User: The target is the NIF system FeS cluster assembly NifU N-terminal domain-containing protein from the Microgenomates group.

Target sequence: MSDLYQEIILNHAGNPRNFGTLTHSTHTLKEANASCGDMVEMQLLIKNGKVQDVKWRGVGCAISTASCSMVSELIKGKPVAFAKKLTEELLLKEMGMNAILPTREKCLLLPLRALQHLP

Starting nanobody, numbered sequentially: EVQLVESGGGVVQPGGSLRLSCAASGFTISDHILYWYRQAAGIERELIASIPSDGLTYYVDSVKGRFTISRDNSENTMYLQMNSLRAEDTGLYYCAARGRDPPGDIFAEPVFYWGQGTLVTVSS

Co-folded model of the target and the binder:
Amino acid sequence: MSDLYQEIILNHAGNPRNFGTLTHSTHTLKEANASCGDMVEMQLLIKNGKVQDVKWRGVGCAISTASCSMVSELIKGKPVAFAKKLTEELLLKEMGMNAILPTREKCLLLPLRALQHLP
Amino acid sequence: EVQLVESGGGVVQPGGSLRLSCAASGFTISDHILYWYRQAAGIERELIASIPSDGLTYYVDSVKGRFTISRDNSENTMYLQMNSLRAEDTGLYYCAARGRDPPGDIFAEPVFYWGQGTLVTVSS
Repeated sequence: MSDLYQEIILNHAGNPRNFGTLTHSTHTLKEANASCGDMVEMQLLIKNGKVQDVKWRGVGCAISTASCSMVSELIKGKPVAFAKKLTEELLLKEMGMNAILPTREKCLLLPLRALQHLP
Repeated sequence: EVQLVESGGGVVQPGGSLRLSCAASGFTISDHILYWYRQAAGIERELIASIPSDGLTYYVDSVKGRFTISRDNSENTMYLQMNSLRAEDTGLYYCAARGRDPPGDIFAEPVFYWGQGTLVTVSS
């Protein structure tokens, strides 16, 4: 059980999906966790109400990096409404976890907080 | 022997400017994320700006457009240029550096190095 979610987190942290910059982005979203110093910039191409492309950069722990990687894959090709409504529960499920320590929850939620800045 | 030493704080009128410096010793800033925090009386420290080793700065909304974080790796020093200062900017300003993440423990919280703080007072 614990080994599975560690493998998922390490894979995403070591091989972050959609990492980089997006040349023709329409939206740039930024967030940070003050207590641990993690930060993310997400660049989105939104057309016709859909997230057509996404890139992100940031600095963070393995958990926040894996969260940003997974969120970027989950929202790509989806309606903006879906991206704004992503939940902690879905992210935990994608990581193979039932729960996360309260002190680390902010690492998981970093990209979701960035997405809350979408109009 | 790791030290961060802030300087440049003082008393300034609203609308004025100050430049804070953070000199590091005992480590090389070039491969560290650097931060400015501030603490007003009676509240917790808040992150106000950060600058990673290779790039993209971050600012909280309350200082964006007024404050500029920068680094000079050859001088092992970080700076905060503060313009258009307001009374609510009054507080103790700390520089911080994030230590390297332990490679074998993905759940460990990062270790920070902290300065002692420099006082900024904005009053007429």

All structures and binding outcomes here are predicted, and none are measured.

What's the likely effect of Y58W/I106L in the binder?

Reply: Likely no real change in binding. W58 keeps the tyrosine's contact with target M39 and also reaches K30. L106 lies against target Q6, I9 and L10, as isoleucine does, and adds a backbone hydrogen bond to R104. The extra contacts bring no clear benefit, so the starting design remains the parent.

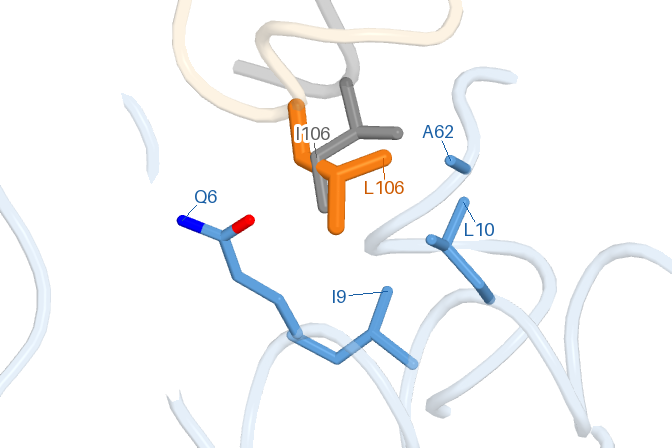
I106L beside target Q6, I9 and L10, with the old side chain gray, the new one orange and target residues blue. Each close-up shows one of several predicted models, with close polar atoms joined by dashes; the discussion ignores those that don't recur across predictions.

User: Does P52A/F107G give better affinity than the parent has?

Reply: Yes, better predicted affinity, and this mutant becomes the parent. A52 touches target V59, as proline does. G107 gives up contacts with target Y5 and I63 and a backbone hydrogen bond to R104. Meanwhile, CDR2 gains contacts: D54 forms a salt bridge with target R57, L56 meets target M39, and T57 makes a backbone hydrogen bond to target K30. These may outweigh the losses, though neither change can be credited alone.

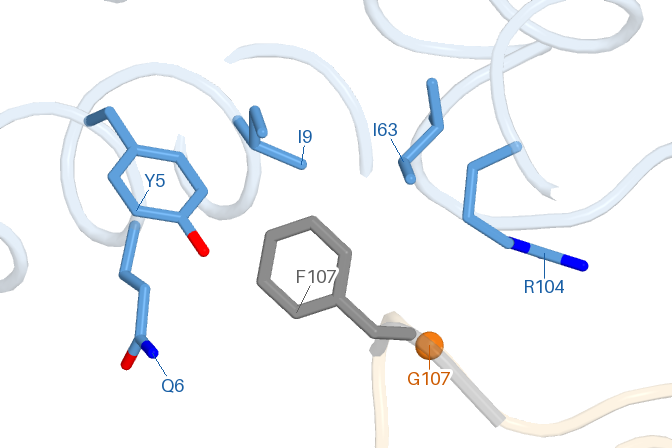
F107G with target Y5, I63 and R104.

User: Would T57I/R98K help or hurt the interaction?

Reply: It is predicted to hurt. I57 retains the backbone hydrogen bond to target K30. K98 still bonds to the target's C36 backbone and pairs with D38, but lacks arginine's contact with G60. That loss may matter, though either change could be responsible.

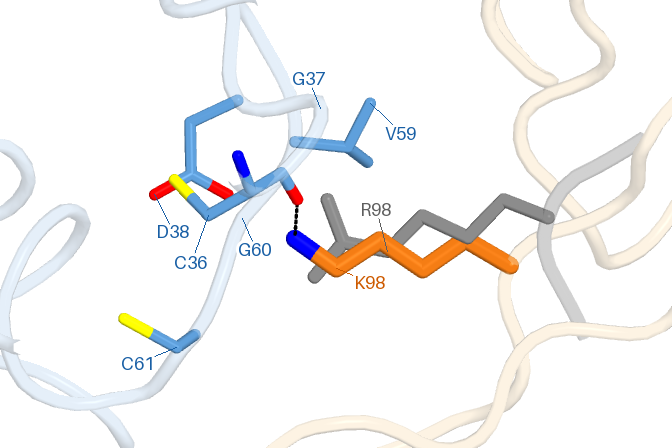
R98K with target C36, D38 and G60.

User: Does Y58S/P110F disrupt association with the target?

Reply: Yes, the predictions show severe disruption. In the parent, Y58 rests against target K30, E31 and A32, and P110 against target C36. The mutant cannot be placed reliably, so its contacts are unknown. Losing an aromatic surface and crowding target C36 are both possible causes.

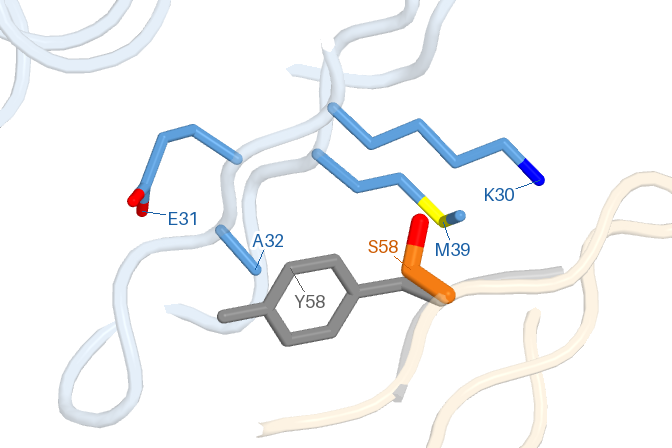
Y58S laid onto the parent's pose, with target K30, E31 and A32.

User: Does D54T/Y58N leave affinity intact?

Reply: No, predicted affinity drops sharply, again without a dependable binding arrangement. The changes remove the charge that pairs with target R57 and the ring that covers target K30, E31 and A32. Both this mutant and the previous one lose that ring, which suggests it matters.

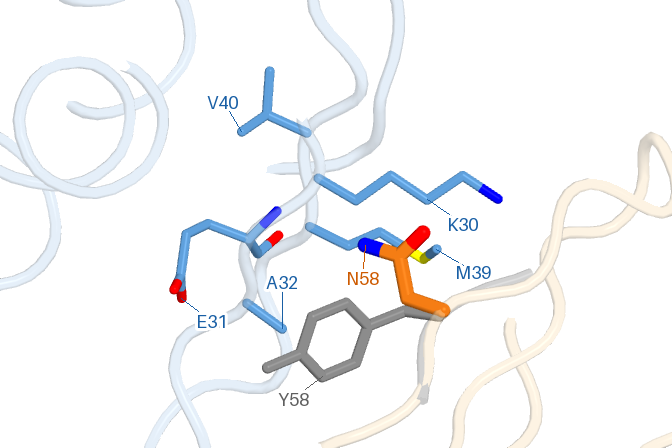
Y58N laid onto the parent's pose, with target K30, E31, A32 and M39.

User: What's the likely effect of T57D/Y58W?

Reply: Likely a gain in binding, and both changes carry forward. D57 keeps the backbone hydrogen bond to target K30 and adds a salt bridge to it. W58 covers the same target residues as tyrosine, and binder S50 now touches target M39. The new charge pair is a plausible explanation, although the changes arrive together.

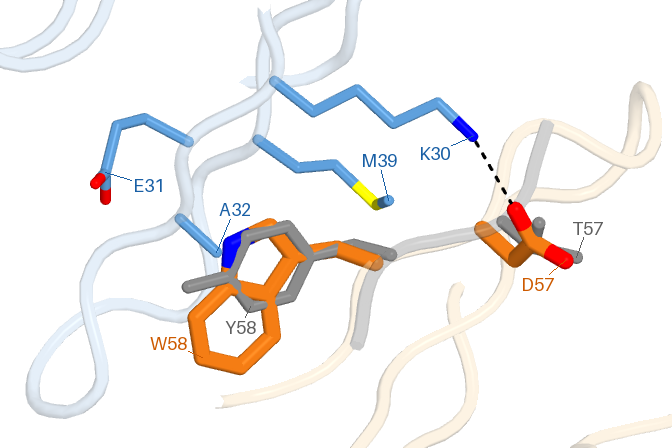
T57D/Y58W with target K30, E31, A32 and M39.

User: Does W58A improve on this parent's affinity?

Reply: No, predicted affinity is far poorer. Alanine loses the contacts with target K30, E31 and A32 and touches M39 instead. The binder shifts, breaking D54's salt bridge with target R57 and drawing L56 away from target M39 and E41. Binder K64 also approaches the like-charged target K30. The large ring appears to hold CDR2 in position.

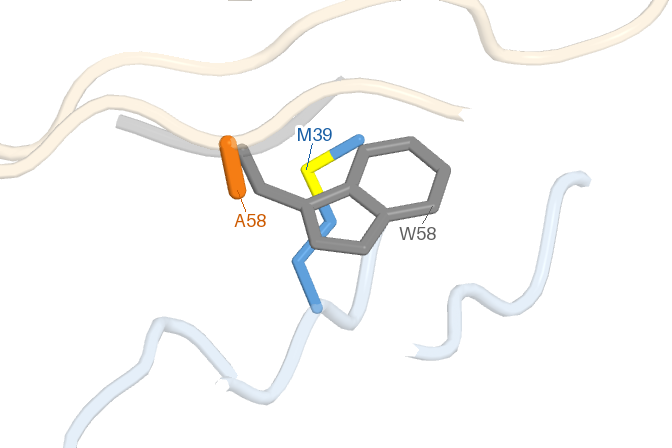
W58A near target M39, with the parent laid onto the new pose.

User: Would R98K alone help or hurt?

Reply: Hurt, according to the predictions. Lysine again preserves the bonds to target C36 and D38 while losing G60, and binder I106 loses touch with target Q6. Positive charge alone seems insufficient, perhaps because arginine's broad, flat tip fits better here.

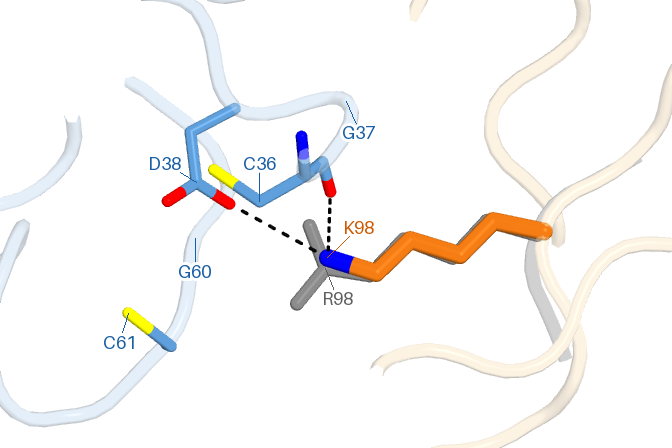
R98K with target C36, G37, D38 and G60.

User: Does D54N disrupt association?

Reply: Yes, modelled association weakens. Aspartate forms a salt bridge with target R57, whereas asparagine only grazes it. The two side chains are similar in size, which points to the negative charge as the useful feature.

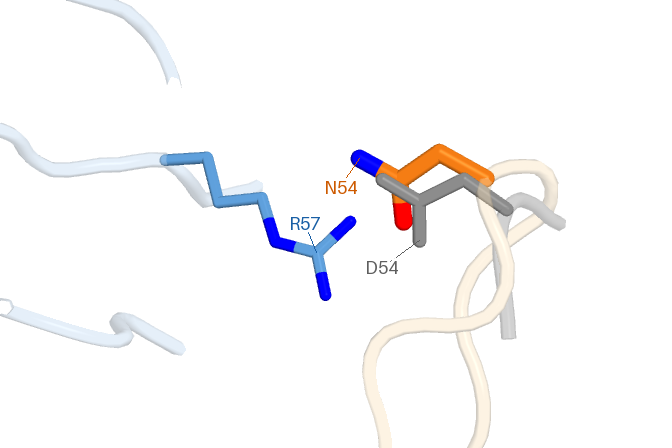
D54N with target R57.

User: Is affinity preserved with Y35M/L56G?

Reply: No, it is expected to fall steeply. M35 still touches target G37 but loses the hydrogen bond to its backbone. L56 spans target K30, M39, E41 and R57, while glycine merely brushes R57. Binder D54's salt bridge and P110's contact with target C36 also disappear. New hydrogen bonds from S50 and D101 to the target backbone apparently cannot compensate, and the cost cannot be divided between the changes.

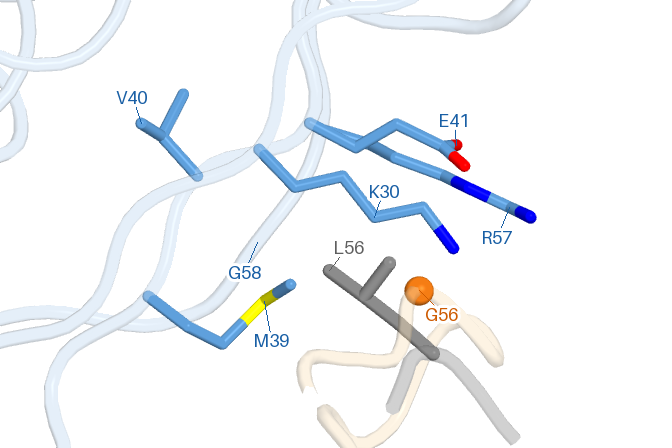
L56G with target K30, M39, E41 and R57.

User: What's the likely effect of A52F/D57T?

Reply: Likely a loss in binding. F52 extends alanine's contact with target V59 to M39 and G58. T57 keeps the backbone hydrogen bond to target K30 but forfeits the salt bridge. This fits a useful role for that charge pair, though the bulk of F52 could also be unfavorable.

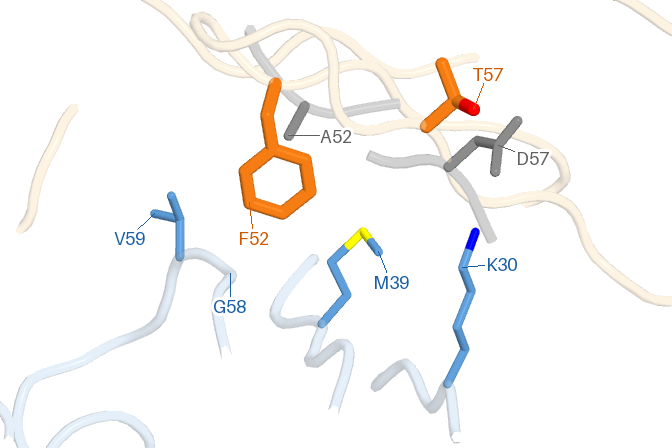
A52F/D57T with target K30, M39, G58 and V59.

User: Does G99P give better affinity than the parent has?

Reply: Yes, computed affinity improves, making this the new parent. Neither glycine nor proline makes a consistent target contact here, and binder I106 loses its contact with target I63, so contacts don't explain the gain. Proline may stiffen CDR3 in a suitable shape.

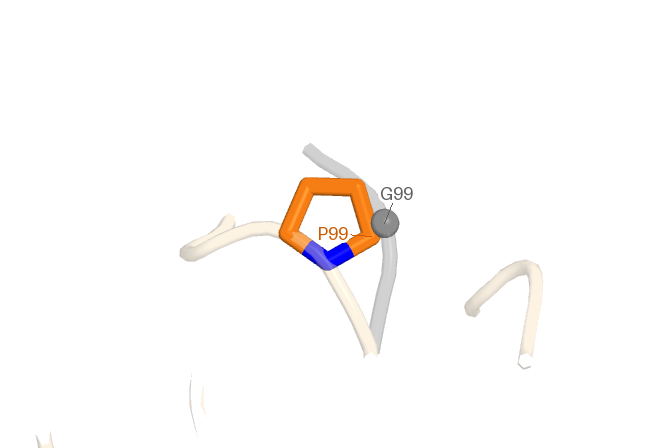
G99P, with no target residue close enough to draw.

User: Would R98S help or hurt the interaction?

Reply: It is expected to hurt. Serine loses both the hydrogen bond to the target's C36 backbone and the salt bridge with D38. The binder shifts, and I106 leaves target I9. A short, neutral side chain presumably cannot anchor this part of CDR3.

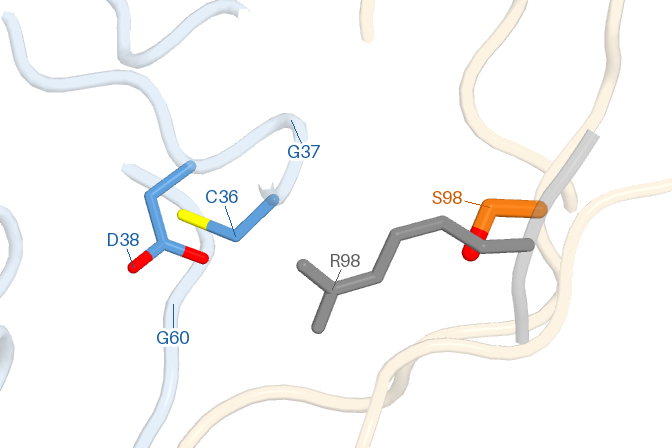
R98S with target C36, G37 and D38.

User: Does I33F disrupt association?

Reply: Yes, predicted association is weaker. Both side chains sit against target V59, so the contacts offer no clear reason. The larger ring may fit less comfortably than isoleucine.

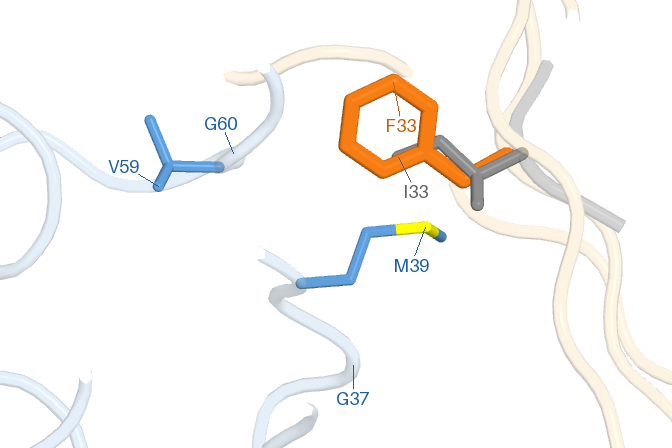
I33F with target G37, M39 and V59.

User: Does D105E leave affinity intact?

Reply: Yes, predicted affinity is about the same, and the parent keeps D105. Aspartate only skims target A62, and glutamate finds no lasting partner, although binder I106 regains target I63. This position seems peripheral enough to accept either acid.

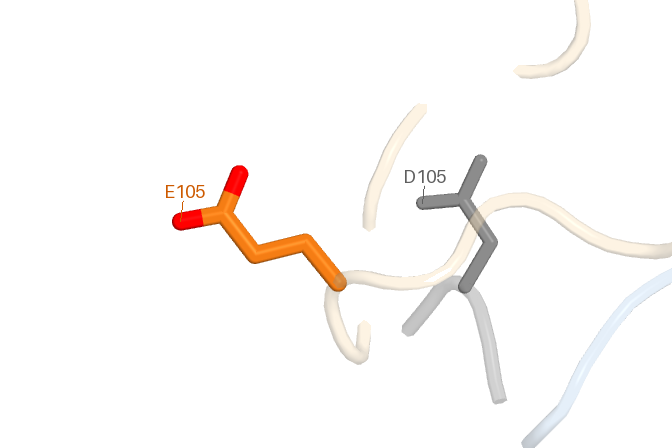
D105E, with no target residue close enough to draw.

User: What's the likely effect of Y35F/P103T?

Reply: Likely a large loss in binding. F35 stays against target G37 but lacks the hydroxyl that bonds to its backbone. T103 loses proline's contact with target A13. Both mutants that replace Y35 fare much worse, suggesting its hydrogen bond matters, though each carries a second change.

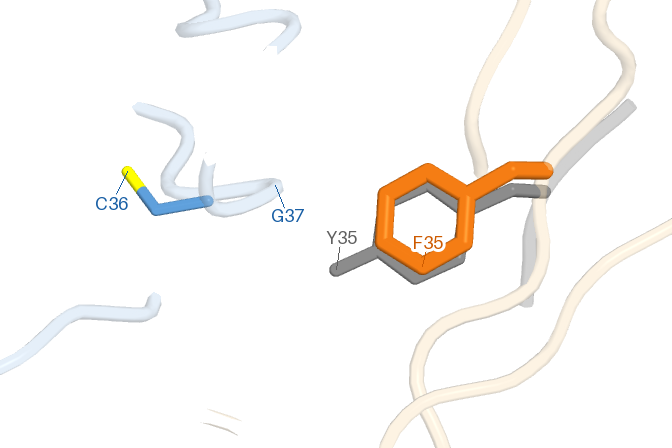
Y35F with target C36 and G37.

User: Which design comes out best, and what does this target want from a binder?

Reply: The best carries P52A/T57D/Y58W/G99P/F107G. It is predicted to bind far better than the start, with moderate confidence in its interface.

Final sequence: EVQLVESGGGVVQPGGSLRLSCAASGFTISDHILYWYRQAAGIERELIASIASDGLDWYVDSVKGRFTISRDNSENTMYLQMNSLRAEDTGLYYCAARPRDPPGDIGAEPVFYWGQGTLVTVSS

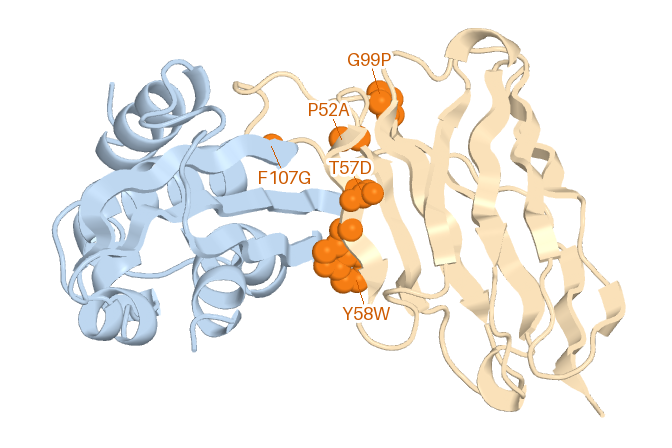
The final complex, with the target pale blue, the binder pale orange and side chains that differ from the start as orange spheres.

The predictions favor a CDR2 that combines charge pairing with nonpolar cover over the target's strands. That means acidic D54 and D57 facing target R57 and K30 respectively, leucine at 56, and an aromatic ring at 58 across target K30, E31 and A32.

Around target C36 to D38, they favor arginine at binder position 98 and probably tyrosine at 35, both bonding to the target backbone. They also prefer isoleucine to phenylalanine at 33, and proline to glycine at 99. Small residues at 52 and 107 are supported as a pair. Binder Y37 and L47 at target A34, P110 and F112 at target C36, and P103 and I106 along the target helix round out the interface, though their individual contributions are untested.

The predictions argue against shrinking binder position 58, neutralizing D54, or replacing R98 even with lysine. With less certainty, they also discourage removing Y35's hydroxyl, L56's side chain or D57's charge.